An antibody binding YhcF, a GntR-family DNA-binding transcriptional regulator from Bacillaceae, faced a problem of mixed chemistry. The site combined helices and loops, with nonpolar side chains lying among amides and acids that would need new partners if stripped of water.

Target sequence: MTPSFNDDQTIYRQIAHGIENQILGHVFNAEDKLPSLREQALELEVNINTITKSYNVLLDEELIEKRRGLGFFVTSTAYQAILSKRRRQFFETVVPRIKKDMSLLQIETEELVKALIHEQEK

Starting antibody: VH: QVQLVQSGAEVKKPGSSVKVSCKASGGTFKYIVIIWVRQAPGQGLEWMGRIIVANGNTNYAQKFQGRVTITADKSTTTAYMELSSLRSEDTAVYYCARGVFLYDYILIRDWGQGTLVTVSS VL: DIQMTQSPSTLSASVGDRVTITCRASQSILDYLAWYQQKPGKAPKLLIYKASNLRSGVPSRFSGSGSGTEFTLTISSLQPDDFATYYCQQFFLLPDTFGQGTKLEIK

The predicted pose of the binder on its target:
């Protein structure tokens, strides 16, 4: 199968999601400078247009800002904005999906809880 | 391209410490991750730890926790790995490597030439 | 820690052969697996990342496949330059861990 043009359309979202995770994990903090578009394109071995799309997602959500002549920086509100968004997504989308799957697979709540905390109990 | 040049071979006595340097060239040092991996003679590769140069955040393999310290100096574009309380089983080639973020994971992309550390009495 | 087990430990082959090296993870690592080539006295060199993506500049005779816990590195037509030791490595969970290596020797 030849790769389709649409395979490249999802990569930029994955890159943006990864940068959000780096902010959540304190790899990048408020006021930290991100790599330039060119540096990221070279490092990830992707087209610079893909990086541009990724950074535009982050810019549109005000998670990063461009400072003229200096590059892209993490905003002071980025951490809390991402945390709030990801928690909302978790409880509003992920948990309902888990509940549906648990019903289909006949998984009881207690069984799931045991799986989640098993190693920590010891 | 980015190149990693490590300090020269060292011979150390048990109980002492060693500090291996890793100088990066190519102008991207602050955006990268430096990983340290060692290889005992005739053996495989063993991940020791890493530093995220941008913020100084480190993570060490449990085996080395308490004995290893990884640092980076942005002004000289140099990373360091210090291993203390050396034992004969610490005899190995120590590599620094350049890690890049692949989404939210760190991929080792390029390696330094290695530094042989020999621990003998 | 995630254990990475390679097989075989040593593989003898001739120029022109198709060779396959396998790597198994003790738990799912999705596709966060890399393959490295190391020649005696030299540093490792990245061949394949994310299970199947060939690094720029690596010959197309190298390919990788797999996901979850089972992975393969294939060399479709072995060349003299390919005799080396090969390592798999997971980068899904810290600490990163390597397979024990597969030494590919001239038959």
């Amino acid at each position: 199968m030849t790769p389709s043009f649409n395979d490249d359309q999802t990569i930029y979202r994955q890159i943006a999601h990864g940068i959000e995770n780096q902010i959540l994990g304190h790899v990048f903090n408020a006021e930290d400078k991100l790599p330039s578009l060119r540096e990221q394109a070279l490092e990830l071995e992707v087209n610079i247009n893909t990086i541009t799309k990724s950074y535009n997602v982050l810019l549109d959500e005000e998670l990063i800002e461009k400072r003229r002549g200096l590059g892209f920086f993490v905003t002071s509100t980025a951490y809390q904005a991402i945390l709030s968004k990801r928690r909302r997504q978790f409880f509003e989308t992920v948990v309902p999906r888990i509940k549906k799957d648990m019903s289909l697979l006949q998984i009881e709540t207690e069984e799931l809880v045991k799986a989640l905390i098993h190693e920590q109990e010891k | 391209q980015v190149q990693l040049v490590q300090s020269g071979a060292e011979v150390k006595k048990p109980g002492s410490s060693v500090k291996v340097s890793c100088k990066a060239s190519g102008g991207t040092f602050k955006y990268i991750v430096i990983i340290w991996v060692r290889q005992a003679p005739g053996q495989g590769l063993e991940w020791m730890g890493r530093i995220i140069v941008a913020n100084g955040n480190t993570n060490y393999a449990q085996k080395f926790q308490g004995r290893v310290t990884i640092t980076a100096d942005k002004s000289t574009t140099t990373a360091y790995m210090e291993l203390s309380s050396l034992r004969s089983e610490d005899t190995a080639v120590y590599y620094c490597a350049r890690g890049v973020f692949l989404y939210d994971y760190i991929l080792i992309r390029d390696w330094g030439q290695g530094t042989l550390v020999t621990v003998s009495s | 820690d995630i254990q990475m087990t390679q097989s075989p430990s040593t593989l003898s082959a001739s120029v022109g052969d198709r060779v396959t090296i396998t790597c198994r993870a003790s738990q799912s690592i999705l596709d966060y697996l890399a393959w490295y080539q190391q020649k005696p006295g030299k540093a490792p060199k990245l061949l394949i990342y994310k299970a199947s993506n060939l690094r720029s500049g690596v010959p197309s005779r190298f390919s990788g496949s797999g996901s979850g816990t089972e992975f393969t590195l294939t060399i479709s037509s072995l060349q003299p330059d390919d005799f080396a030791t090969y390592y798999c490595q997971q980068f899904f969970l810290l600490p990163d861990t390597f397979g024990q290596g597969t030494k590919l020797e001239i038959k």

Numbering ran sequentially along each chain rather than following an antibody scheme. Nothing was measured in a laboratory: all structures were predicted, and each effect was judged by computation. Every mutant was built on, and compared with, the best design so far, called the incumbent.

## Mutant 1: position 52

The substitution I52Y replaced heavy-chain Ile52, which rested against target Val27 from CDR-H2. Predicted binding was stronger, and the mutant became the incumbent. Tyr52 still met Val27, but the antibody shifted: heavy-chain Tyr103 traded its contacts with target Ile15 and Gln22 for His17, and heavy-chain Asp104 lost a hydrogen bond to target Asn21. The larger ring may have favored a better overall seating.

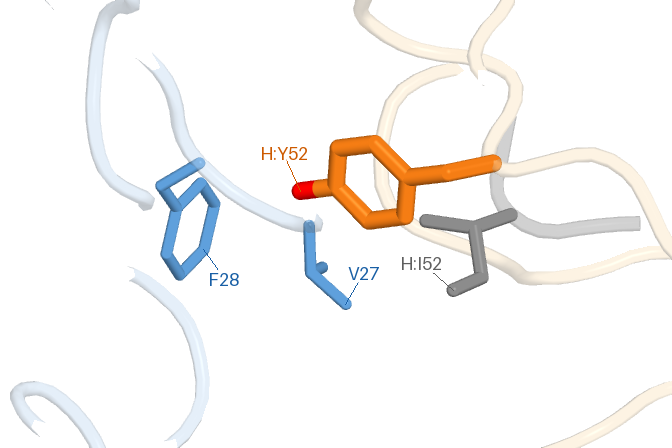
Heavy-chain I52Y near target Val27 and Phe28, with the old side chain gray, the new one orange and target residues blue. Dashes in these pictures mark polar contacts in a single prediction; the discussion ignores those that don't recur across predictions.

## Mutant 2: positions 55, 57 and 101

Heavy-chain N55R, N57L and F101Y came together. Asn55 had grazed target His26 and Val27, Asn57 had no lasting partner, and Phe101, in CDR-H3, lay against target Gln22.

The modelled interface improved, and all three were kept. Arg55 packed against target Val27 and Asn29 and formed a salt bridge with Asp32. Leu57 brushed target Gly25, His26 and Val27, while Tyr101 covered Gly18, Asn21 and Gln22. Arginine plausibly suited this loop by offering both a long nonpolar stem and a charged tip, although no single substitution could be credited.

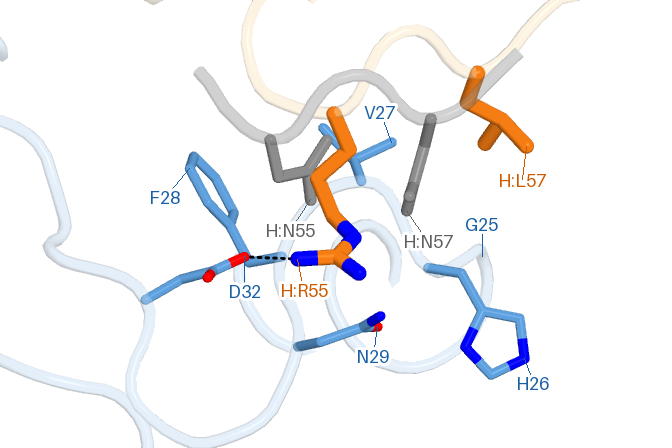
Heavy-chain N55R and N57L beside target Gly25 through Asn29 and Asp32.

## Mutant 3: positions 31 and 98

Heavy-chain Y31R was paired with R98E. Tyr31, in CDR-H1, had nestled against target Phe28, Leu34 and Pro35 and hydrogen-bonded to the Lys33 backbone; Arg98 had formed a salt bridge with target Glu43.

Predicted binding was far weaker, and the pair was dropped. The model could not place the antibody reliably. Putting a charge on a nonpolar patch or setting one acid opposite another could each have been responsible.

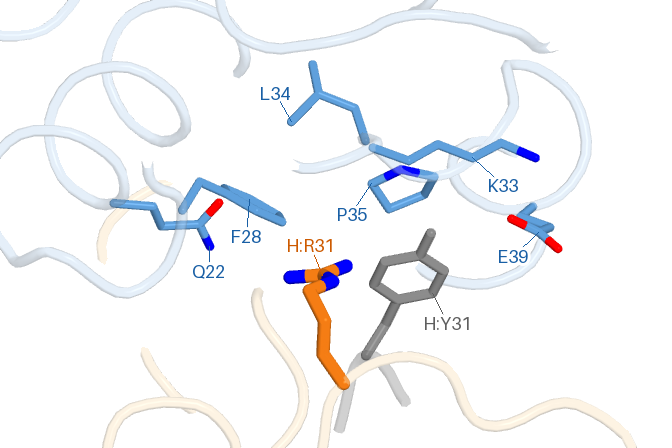
Heavy-chain Y31R with target Phe28, Lys33, Leu34, Pro35 and Glu39.

## Mutant 4: positions 31, 104 and 49

Heavy-chain Y31T and D104Y accompanied light-chain Y49R. Besides Tyr31 on its nonpolar patch, these replaced Asp104, which only skimmed target Asn21, and framework Tyr49, which lay on target Pro3 and Ser4.

The modelled interface deteriorated sharply, leaving the incumbent in place. No dependable arrangement emerged. Lost aromatic packing was a reasonable suspect, but so was added bulk at position 104.

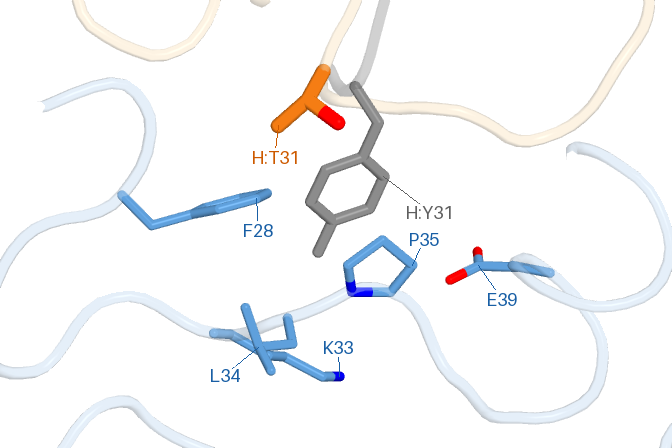
Heavy-chain Y31T, laid onto the earlier design's pose, near target Phe28, Leu34 and Pro35.

## Mutant 5: position 54

Heavy-chain A54G removed a methyl group that lightly touched target Val27. The substitution was predicted to be helpful and was carried forward. Gly54 had no persistent contact, but heavy-chain Thr28 now packed against and hydrogen-bonded to target Glu39, while light-chain Gln27 left target Glu119. Glycine may have let CDR-H2 relax; the local contacts did not explain the gain.

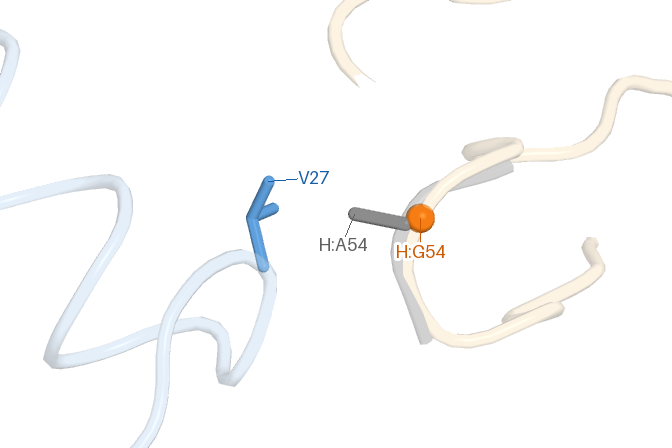
Heavy-chain A54G next to target Val27.

## Mutant 6: position 101

Heavy-chain Y101F took the hydroxyl from the ring lying on target Gly18, Asn21 and Gln22. The change was predicted to be harmless but no help, so Tyr101 stayed. Phenylalanine covered the same residues, suggesting that the ring did the work. Glycine, lacking a side chain, can leave a helix surface open to such flat groups.

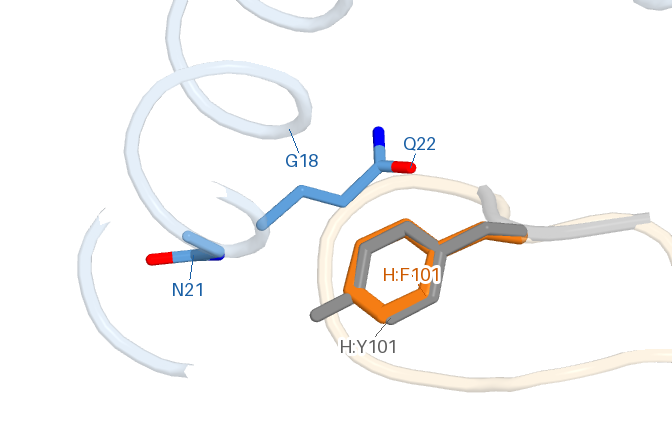
Heavy-chain Y101F against target Gly18, Asn21 and Gln22.

## Mutant 7: position 103

Heavy-chain Y103R replaced a CDR-H3 tyrosine that packed against target Gln14 and His17 and hydrogen-bonded through its backbone to Asn21. Predicted binding was essentially unchanged, and the incumbent remained. Arg103 preserved these contacts, probably because its long stem and flat tip could substitute for a ring, while the backbone bond required no particular side chain.

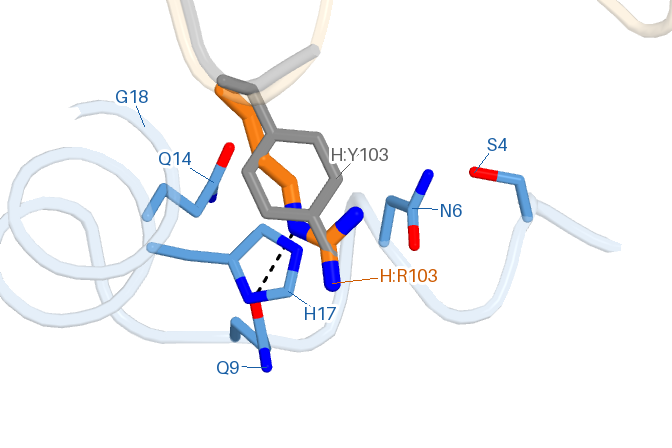
Heavy-chain Y103R near target Gln14, His17 and Gly18.

## Mutant 8: position 103

Heavy-chain Y103D put an acid in place of the same tyrosine on target Gln14 and His17. The modelled interaction got much weaker, and the mutant was discarded. With no trustworthy complex to inspect, the likely explanation was that aspartate lacked the reach of tyrosine or arginine, or that its negative charge was unwelcome.

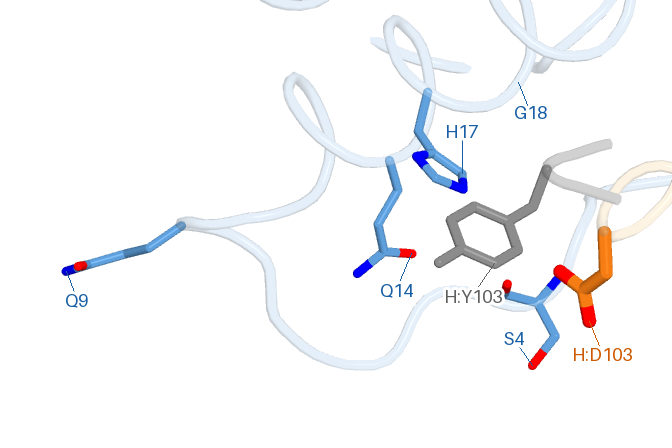
Heavy-chain Y103D near target Gln14, His17 and Gly18.

## Mutant 9: position 31

Heavy-chain Y31D was made alone. Tyr31 then packed against target Phe28, Lys33, Leu34 and Pro35, hydrogen-bonding to the backbone of Lys33 and Leu34.

The substitution was predicted to be severely harmful and was rejected. The antibody's placement became uncertain. A small carboxylate could presumably neither cover the patch nor tolerate burial there. This isolated result implicated Tyr31 in the earlier losses without clearing the accompanying substitutions.

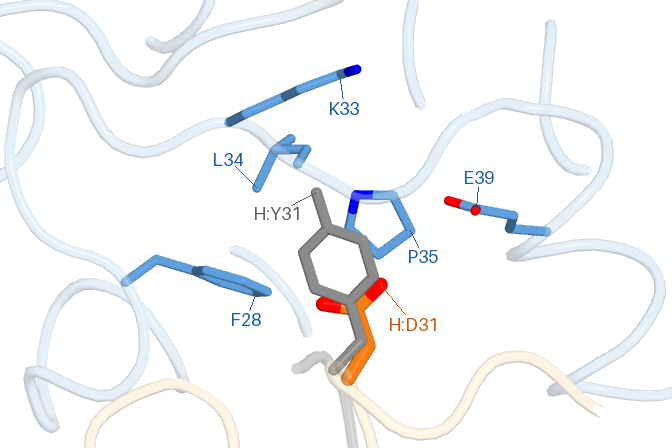
Heavy-chain Y31D beside target Phe28, Lys33, Leu34 and Pro35.

## Mutant 10: positions 55 and 101

Heavy-chain R55K and Y101N altered the arginine spanning target Val27, Asn29 and Asp32 and the ring on target Gly18, Asn21 and Gln22.

Predicted binding was weaker, so neither was adopted. Lys55 retained only the salt bridge, Asn101 retained only Gln22, and heavy-chain Thr28 stopped packing against target Glu39. Preserving the charge apparently did not offset the combined loss of packing.

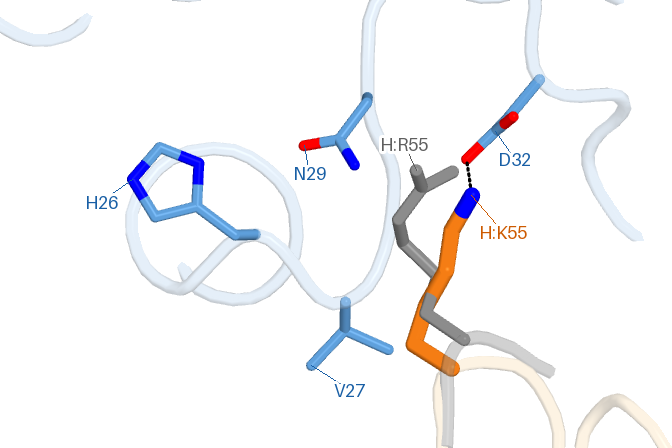
Heavy-chain R55K near target Val27, Asn29 and Asp32.

## Mutant 11: positions 107 and 55

Heavy-chain L107W was combined with light-chain R55H. Leu107 had touched target Pro3. Light-chain Arg55, originally paired with target Glu45, no longer had a stable partner.

The modelled interaction got stronger, making this the incumbent. Trp107 lay against target Met1, His55 made no regular contact, and heavy-chain Tyr101 lost touch with target Asn21. Packing between the indole and methionine was an appealing explanation, though an indirect effect of His55 remained possible.

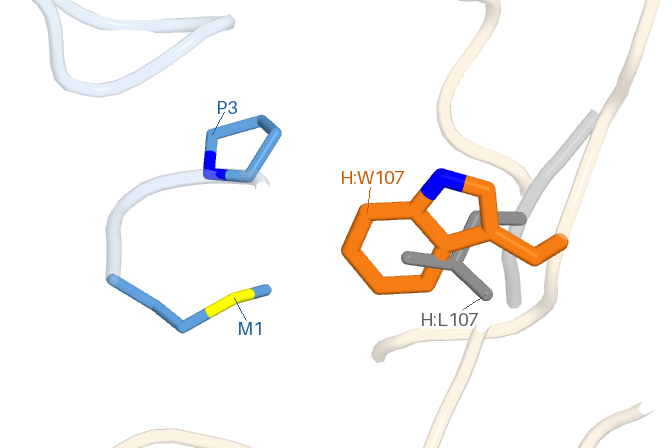
Heavy-chain L107W with target Met1 and Pro3.

## Mutant 12: position 52

Heavy-chain Y52I restored the original residue where tyrosine met target Val27. The modelled interface deteriorated greatly, and Tyr52 was retained. Isoleucine still reached Val27, but the antibody moved: heavy-chain Leu57 lost Val27, and heavy-chain Tyr101 slid from target Gly18 toward Val27. As in the first mutant, the ring seemed to govern how the whole antibody sat.

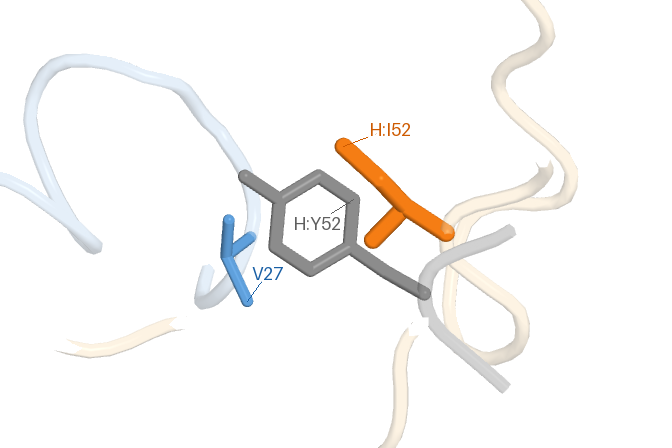
Heavy-chain Y52I against target Val27.

## Mutant 13: positions 57 and 103

Heavy-chain L57W enlarged a residue now packed against target His26 and Val27, while heavy-chain Y103T shortened the one on target Gln14 and His17.

Predicted binding was much weaker, and both were abandoned. The model settled on no convincing complex. Threonine's short reach echoed the aspartate result, but crowding by tryptophan could also have contributed.

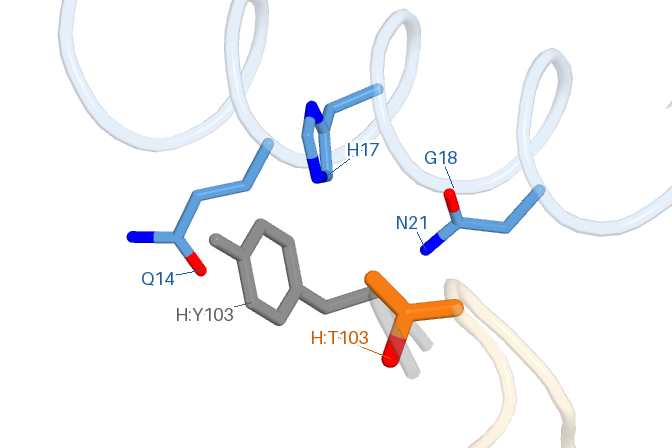
Heavy-chain Y103T near target Gln14, His17, Gly18 and Asn21.

## Mutant 14: positions 104 and 107

Heavy-chain D104E lengthened the acid at the edge of target Asn21, and heavy-chain W107L removed the indole from target Met1.

The pair was predicted to be harmful and was not kept. Glu104 remained marginal and Leu107 found no steady partner. Elsewhere, heavy-chain Val100 gained target Glu43 and heavy-chain Leu57 lost target Val27. This supported a role for tryptophan without isolating it.

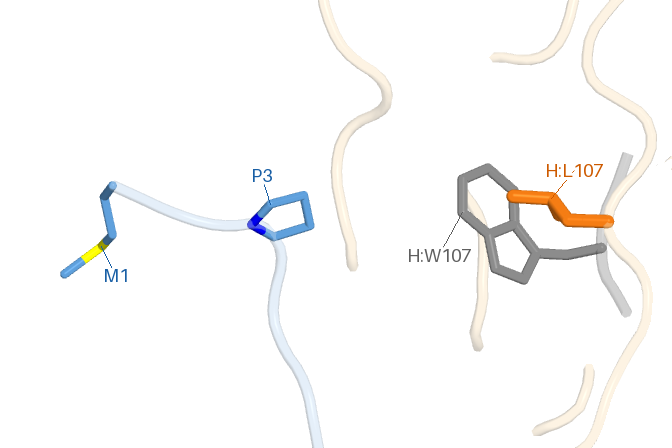
Heavy-chain W107L with target Met1 and Pro3.

## Mutant 15: positions 55, 102 and 103

Heavy-chain R55P, L102I and Y103N came together. Arg55 had engaged target Val27, Asn29 and Asp32; Leu102 had packed against target Phe5; Tyr103 had contacted target Gln14, His17 and Asn21.

The modelled interaction got far weaker, and the incumbent stood. In a shifted complex, Pro55 kept only Val27, Ile102 left Phe5 to graze target Ile15 and Leu44, and Asn103 merely brushed the helix. The lost salt bridge and looser packing may both have mattered.

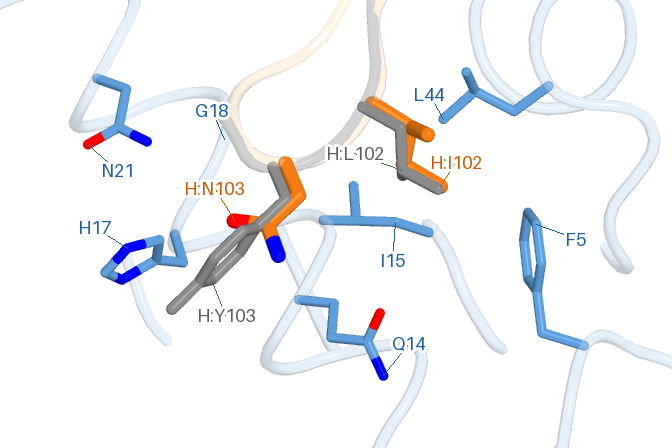
Heavy-chain Y103N and L102I among target Phe5, Gln14, Ile15, His17, Asn21 and Leu44.

## What the site favored

The best design was mutant 11, carrying heavy-chain I52Y, A54G, N55R, N57L, F101Y and L107W and light-chain R55H. Its interface was confidently modelled, and its predicted binding was far stronger than at the start.

Final antibody: VH: QVQLVQSGAEVKKPGSSVKVSCKASGGTFKYIVIIWVRQAPGQGLEWMGRIYVGRGLTNYAQKFQGRVTITADKSTTTAYMELSSLRSEDTAVYYCARGVYLYDYIWIRDWGQGTLVTVSS VL: DIQMTQSPSTLSASVGDRVTITCRASQSILDYLAWYQQKPGKAPKLLIYKASNLHSGVPSRFSGSGSGTEFTLTISSLQPDDFATYYCQQFFLLPDTFGQGTKLEIK

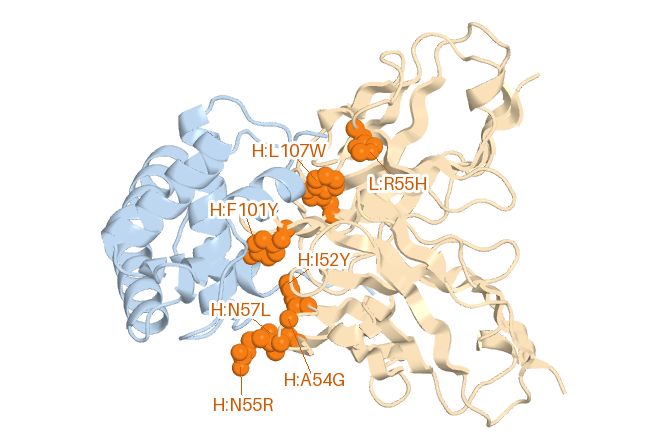
The whole final complex, with the target pale blue, the antibody pale orange and side chains differing from the start as orange spheres.

The predictions most clearly favored heavy-chain Tyr31 on target Phe28, Leu34 and Pro35, and heavy-chain Tyr52 on target Val27, with glycine nearby at 54. Along the target helix, they accepted tyrosine or phenylalanine at heavy-chain 101 and a long side chain, tyrosine or arginine, at 103.

With less direct evidence, they favored heavy-chain Arg55 reaching target Asp32, Leu57 beside target His26 and Val27, and Leu102 and Trp107 on target Phe5 and Met1. The final model also paired heavy-chain Arg98 and Arg109 with target Glu43 and Glu45, and set light-chain Tyr49 on target Pro3.

The predictions weighed against aspartate at heavy-chain 31 or 103, isoleucine at 52, and combinations that traded broad packing side chains for short polar ones.